Target, an N-acetyltransferase from Amnibacterium: MTEISVEHDAEHDRYVALLEGEPIGELVYRDTAEGRVFTHSGIVPEHEHHGYGTQMVRAGLDDTRQAGIRPIGQCPMVRNFLAEHPDYARPLER

Starting binder: MTEDERRRLISMYTFAAGKQTERFLALPRPSEAERARFRRIIDRIIEVFREHGEDEKARDLSRAKDRALAA

Computed backbone of the complex, before any changes:
């Protein structure tokens, strides 16, 4: 199984990527008046280059949009994703 | 590894253990394969706790594993 699950750890302001139940990455944010600023992202070295980072970012941005929060990319992974998918820069309407 | 790095790793594994237990307990009648998968994942997390000096967390998680499998 190469599928990851992405879980929202709201207590620590992050999304955690789990592979076979084990944490392999995190997407960290800080909520501000302007939106949710994604400040750090990473996948552990042994699992890099399998598309897990993109999957993690997509899931985190999906959750953020569904919560009506504007995503703001500060870390490179999220900035690159938003440049390629501009529809993700807008929260879903209430 | 620094103490901050150790604490962050333990935090992520603690979170993972909680999510896997929650997912397992949400299954109405887990199959033998689902039980085996849950046991394998939790046992790995227990080993990570032990390897990093978190023996109390490892014992607590082992007891939680046994309770979840008995439910």
């Amino acid at each position: 199984m190469t599928e990851i699950s992405v879980e929202h750890d709201a207590e620590h302001d992050r999304y955690v990527a789990l592979l076979e139940g084990e944490p392999i990455g995190e997407l960290v944010y800080r909520d501000t008046a302007e939106g949710r600023v994604f400040t750090h992202s990473g996948i552990v070295p042994e699992h890099e280059h399998h598309g897990y980072g993109t999957q993690m970012v997509r899931a985190g941005l999906d959750d953020t949009r569904q919560a009506g929060i504007r995503p703001i990319g500060q870390c490179p992974m999220v900035r690159n994703f938003l440049a390629e998918h501009p529809d993700y820069a807008r929260p879903l309407e209430r | 590894m620094t103490e901050d790095e150790r604490r962050r790793l333990i935090s992520m594994y603690t979170f993972a253990a909680g999510k896997q237990t929650e997912r397992f307990l949400a299954l109405p009648r887990p199959s033998e394969a689902e039980r085996a998968r849950f046991r394998r994942i939790i046992d790995r997390i227990i080993e990570v706790f032990r390897e990093h000096g978190e023996d109390e967390k490892a014992r607590d998680l082992s007891r939680a594993k046994d309770r979840a499998l008995a439910a």

All structures and binding effects described here are computed predictions, and none has been measured.

## Trial 1: R8Y and I41V

The R8Y/I41V form of the binder is predicted to grip the target about as tightly as the starting design. On helix 1, tyrosine replaces a salt bridge to target E26 with a hydrogen bond and packing, perhaps an even exchange. On helix 2, the smaller valine keeps target G21 but loses target E20. The starting design remains the template, the best design so far, on which each trial builds.

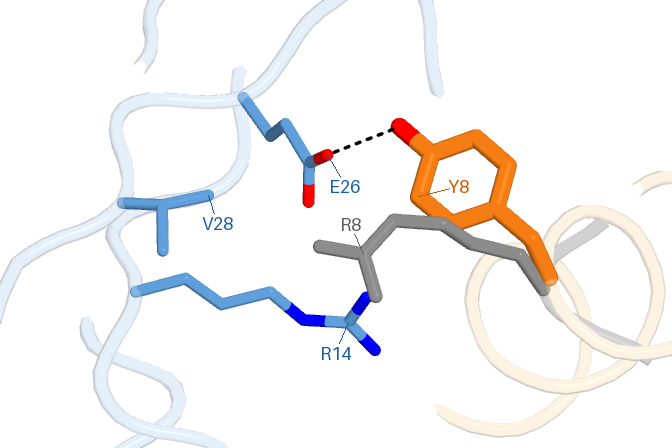
R8Y near target R14, E26 and V28, with the old side chain in gray, the new one in orange and target residues in blue. Each close-up shows one of several predicted models, with close polar atoms joined by dashes; the text follows the consensus of the predictions, so the two can differ.

## Trial 2: M12Y and A16H

M12Y with A16H raises a flag for a large predicted loss of affinity. In the template, binder M12 lies against target P23 and E26, and binder A16 also rests on that proline. The variant has no reliable modelled pose, so its contacts cannot be read. Two rings may be too bulky here, and neither is kept.

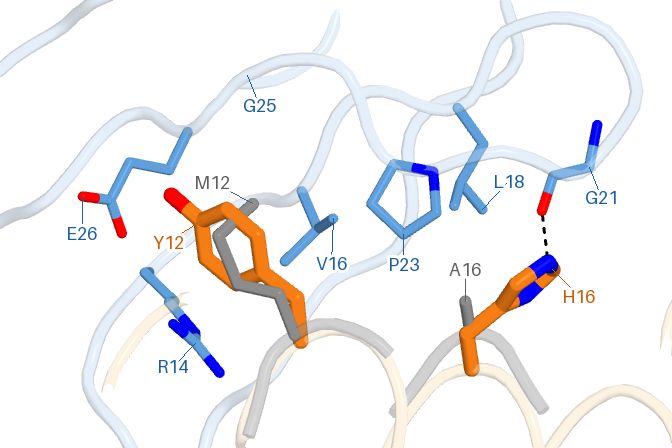
M12Y and A16H with target V16, L18, P23 and E26.

## Trial 3: Y13R and K19I

Y13R with K19I is predicted to be unfavorable for binding. Binder Y13 hydrogen-bonds to target E22 and covers both E22 and P23, whereas arginine keeps only the proline, despite a charge that suits glutamate. Isoleucine at 19 still meets target E7 and adds L18, but removes a positive charge near an acid. Either mutation could be costly, and the template stands.

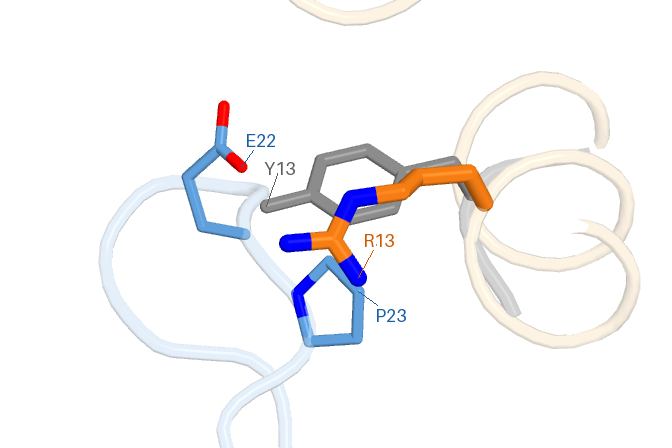
Y13R beside target E22 and P23.

## Trial 4: M12F and R37Y

The M12F/R37Y form is expected to grip the target far less tightly, and is set aside. Binder R37, on helix 2, only grazes target E20 and G21 in the template, and the variant cannot be placed with confidence. Since this repeats the result with M12Y, position 12 may lack room for an aromatic ring, although neither trial changes it alone.

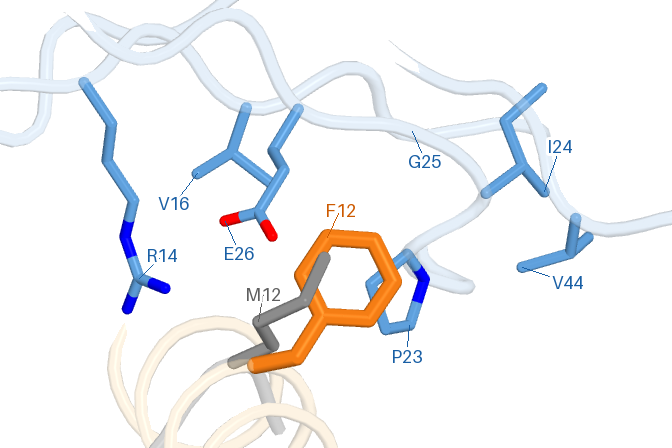
M12F among target V16, P23, G25 and E26.

## Trial 5: I41L and I45F

The flag on I41L with I45F is a predicted affinity gain. Leucine at 41 keeps target G21 while giving up E20. Binder I45 scarcely reaches G21, but phenylalanine lies against target E22 and P23, and binder M12 gains target G25. The added nonpolar contact may help, though the credit belongs to the pair. Both mutations enter the template.

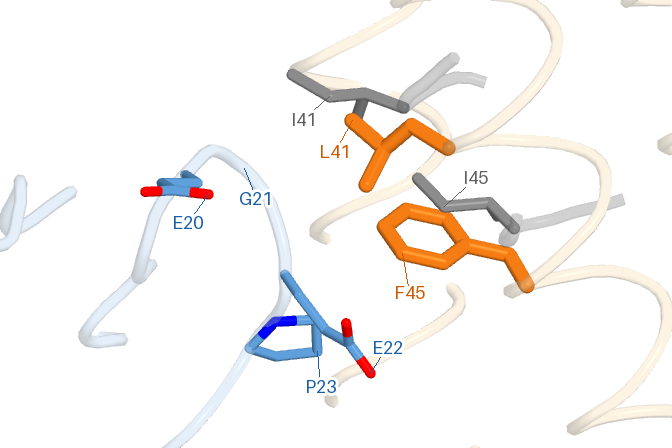
I41L and I45F facing target E20, G21, E22 and P23.

## Trial 6: M12I and S62A

M12I with S62A is roughly neutral for predicted binding. Isoleucine keeps target P23 and E26 and exchanges G25 for V16, so a branched aliphatic chain seems to fit where methionine does. Binder position 62, on helix 3, makes no lasting target contact as either serine or alanine. The template is unchanged.

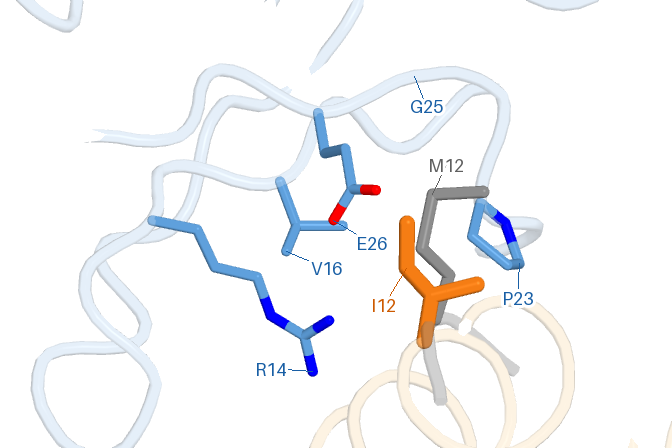
M12I with target V16, P23, G25 and E26.

## Trial 7: K19R and Q20N

The K19R/Q20N form is modelled as gripping the target about as tightly as the template. Where binder K19 simply leans on target E7, arginine forms a salt bridge and also hydrogen-bonds to the backbone of target H8. Asparagine at 20 keeps the contact with target G21 and adds a hydrogen bond to its backbone. Such bonds may do little more than replace bonds to water, and neither mutation is adopted.

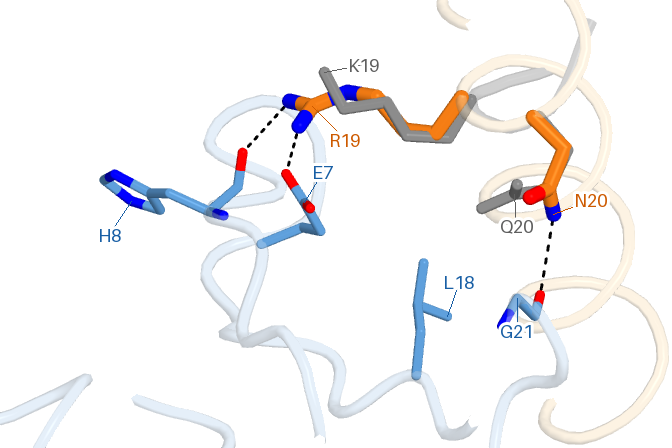
K19R and Q20N near target E7, H8 and G21.

## Trial 8: S11L and Q20R

S11L with Q20R is flagged for a predicted loss of affinity. Binder S11 hydrogen-bonds to target R14 through both side chain and backbone, and leucine, lacking a hydroxyl, retains only the backbone bond. Arginine at 20 merely brushes target E20 and G21, where glutamine sits against the glycine. Both losses could matter, and the template stays.

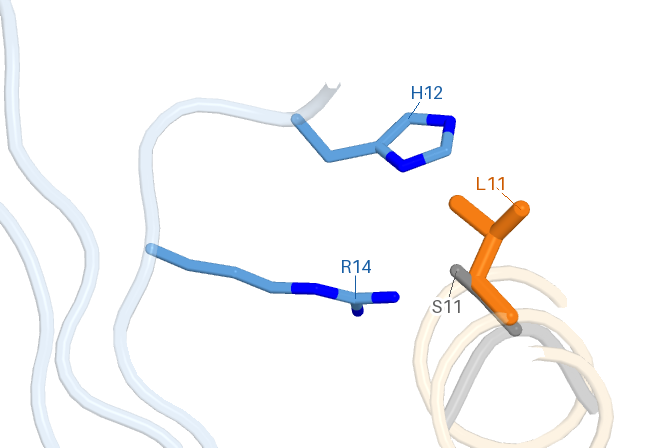
S11L beside target H12 and R14.

## Trial 9: R8K and F15Y

R8K with F15Y is computed to be unfavorable for binding. In this template, binder R8 has only a marginal contact with target E26, and lysine is similarly distant from target R14 and E26. Tyrosine at 15 covers target E7, D9 and V16 just as phenylalanine does. The contacts do not explain the decline, and the pair is dropped.

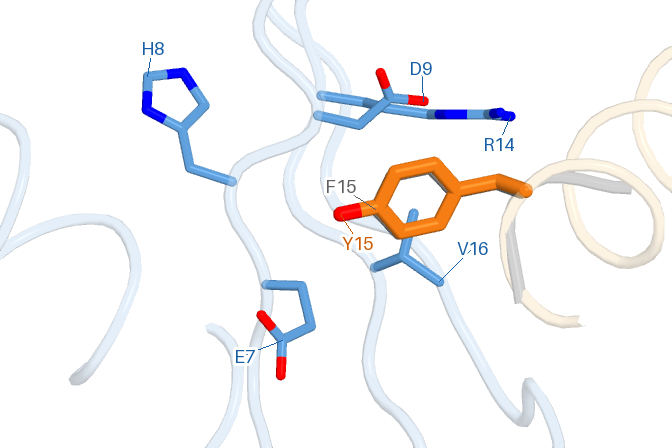
F15Y over target E7, D9 and V16.

## Trial 10: K19F and L41A

The K19F/L41A form is predicted to grip the target far less tightly. Phenylalanine at 19 leaves target E7 for the nonpolar V16, L18 and P23, while alanine at 41 no longer reaches target G21. The pose shifts, parting binder Q20 from target G21 and binder F45 from target E22. The new hydrophobic contacts apparently do not make up for a loosened hold on this loop, and neither mutation is kept.

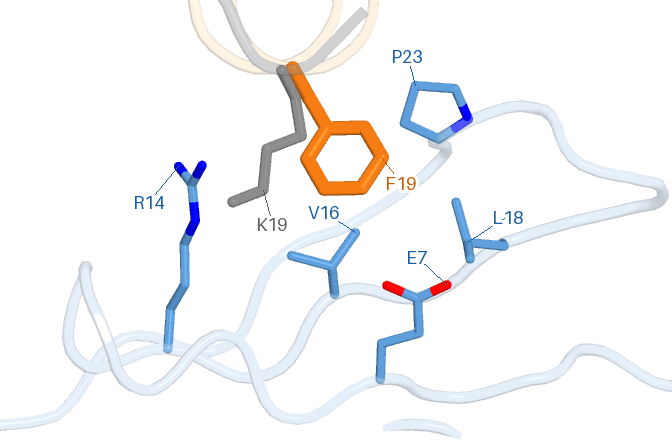
K19F with target E7, V16, L18 and P23, the old binder laid onto the new pose.

## Trial 11: F15L and A16V

For F15L with A16V, the flag is a large predicted drop in affinity. Binder F15 spans target E7, D9 and V16, but leucine reaches only D9. Valine at 16 adds target L18 to P23. Neighboring contacts rearrange: binder R8 and M12 gain target R14 and binder S11 gains target H12, while S11 loses its backbone bond to R14 and binder Y13 loses its packing against target E22. A broad ring at 15, a small residue at 16, or both may be needed to seat the helix. The template stands.

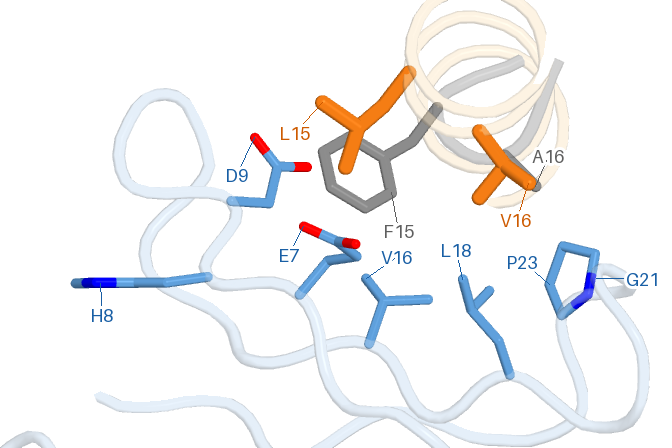
F15L and A16V with target E7, D9, V16, L18 and P23.

## Trial 12: R8P and M12V

R8P with M12V is expected to be strongly unfavorable for binding. Position 8 goes from grazing target E26 to grazing target R14, and proline, with no backbone NH, may distort helix 1. The short valine at 12 touches target V16 and P23 but loses G25 and E26. Neither mutation goes forward.

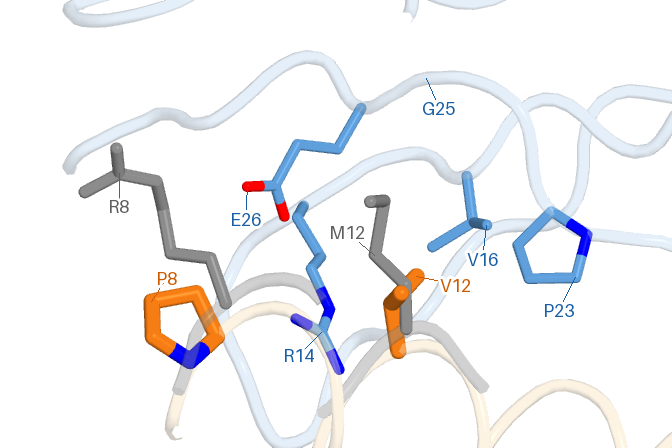
R8P and M12V near target R14, V16, P23, G25 and E26.

## Trial 13: F15Y and F45A

The F15Y/F45A form is predicted to grip the target more tightly. Tyrosine keeps the ring against target D9 and V16 and now hydrogen-bonds to target E7, a bond absent in trial 9. Alanine at 45 gives up target E22 and P23, so the phenylalanine from trial 5 is dispensable here. Binder K19 leaves target E7, and binder Q20 switches from packing against target G21 to bonding with its backbone. The different outcome from trial 9 suggests that the accompanying mutation matters. Both mutations join the template.

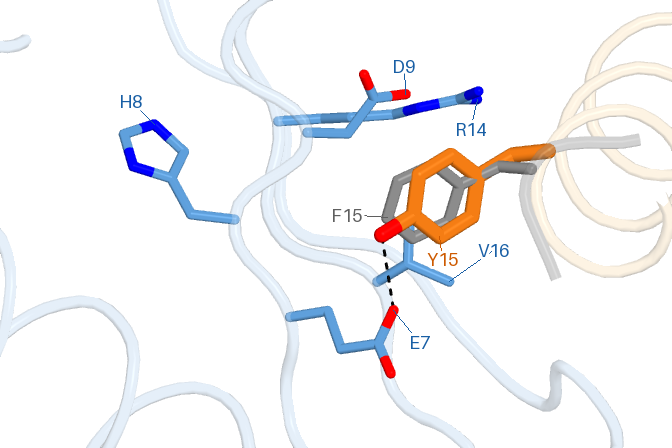
F15Y with target E7, H8, D9 and V16.

## Trial 14: Y15L and A16G

Y15L with A16G draws a flag for a large predicted affinity loss. Leucine again touches only target D9, losing V16 and the bond to E7. Glycine, which tends to destabilize helices, gives up target P23 and just skims L18 and G21. The pose moves, and binder R8 leaves the target E26 salt bridge and H40 contact it has in this template, ending up near target H12 and the like-charged R14. Both trials with leucine at 15 point to a need for the ring, though both also alter position 16. The template is retained.

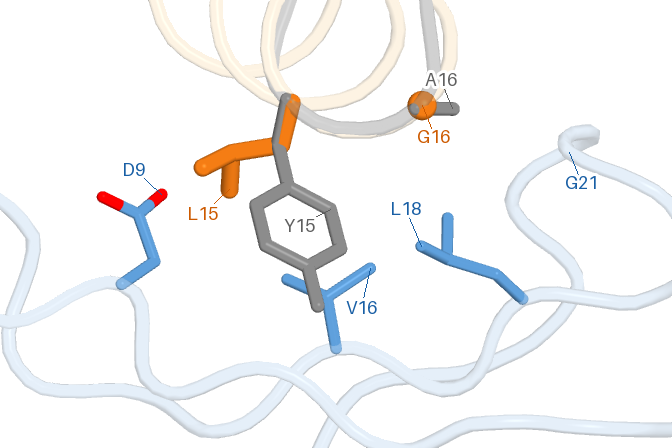
Y15L and A16G with target D9, V16, L18 and G21, the old binder laid onto the new pose.

## Trial 15: M12I and Q20H

M12I with Q20H is favorable for predicted binding. Isoleucine meets the same target P23, G25 and E26 as methionine. Histidine preserves the hydrogen bond to the backbone of target G21 and also lies against that residue, whose lack of a side chain leaves room for a ring. The near-neutral result of trial 6 hints that histidine contributes, but that trial used another template and another partner mutation. Both mutations are carried forward.

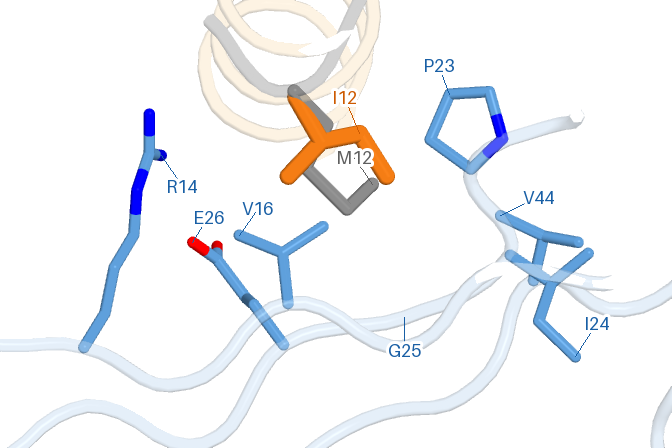
M12I against target P23, G25 and E26.

## Trial 16: L41Q and R44K

The L41Q/R44K form is expected to grip the target far less tightly. On helix 2, the polar glutamine hardly reaches target G21, where leucine rests. Lysine keeps the charge of binder R44 but loses the salt bridge to target E22, perhaps because it lacks arginine's reach and broad guanidinium group. The template stays as it is.

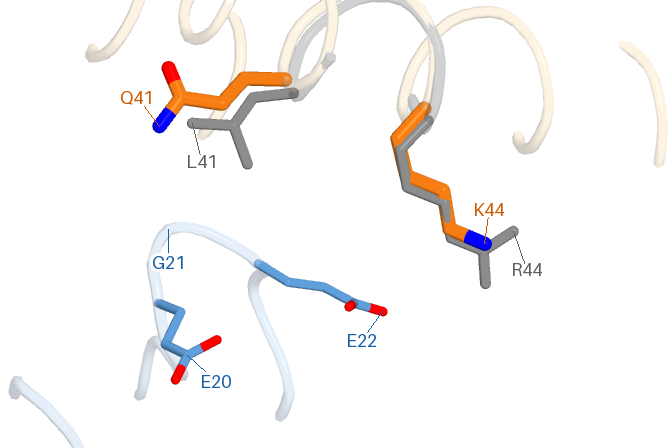
L41Q and R44K facing target E20, G21 and E22.

## What the target wants

The best design overall is the template from trial 15, carrying M12I, F15Y, Q20H, I41L and I45A. It is predicted to bind far better than the start, with a confidently modelled interface.

Final binder: MTEDERRRLISIYTYAAGKHTERFLALPRPSEAERARFRRLIDRAIEVFREHGEDEKARDLSRAKDRALAA

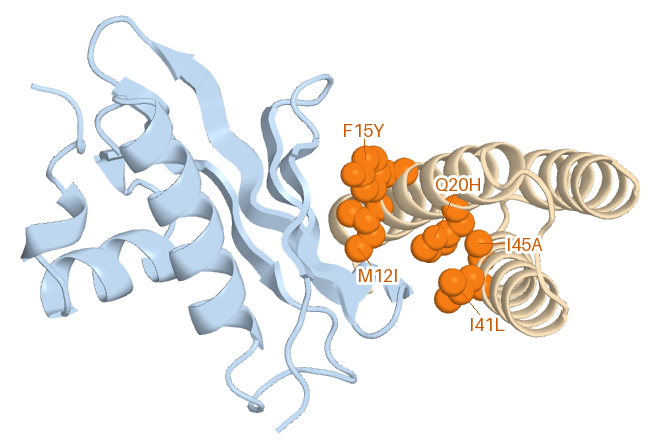
The final complex, with the target in pale blue, the binder in pale orange and side chains that differ from the start as orange spheres.

The predictions favor a binder whose helix 1 lies across the target's strands, covering V16 and P23 and offering polar partners to the charged residues around them. At its center, they favor isoleucine or methionine at binder position 12, alanine at 16 and an aromatic ring at 15, where tyrosine can also bond to target E7. Binder Y13 covers target P23 and bonds to E22, and binder S11 supplies a hydroxyl to target R14.

Around the target's G21 loop, the models favor histidine at binder position 20 and an aliphatic residue such as leucine at 41, while 45 can be small. Binder R8, R23 and R44 form salt bridges with target E26, E7 and E22 respectively, although R23 is never varied and tyrosine at 8 appears tolerated.

Because mutations come in pairs, the warnings are inferences. The predictions argue most strongly against aromatics or valine at binder position 12, leucine at 15, replacing A16, proline at 8, phenylalanine at 19, alanine or glutamine at 41, and lysine at 44.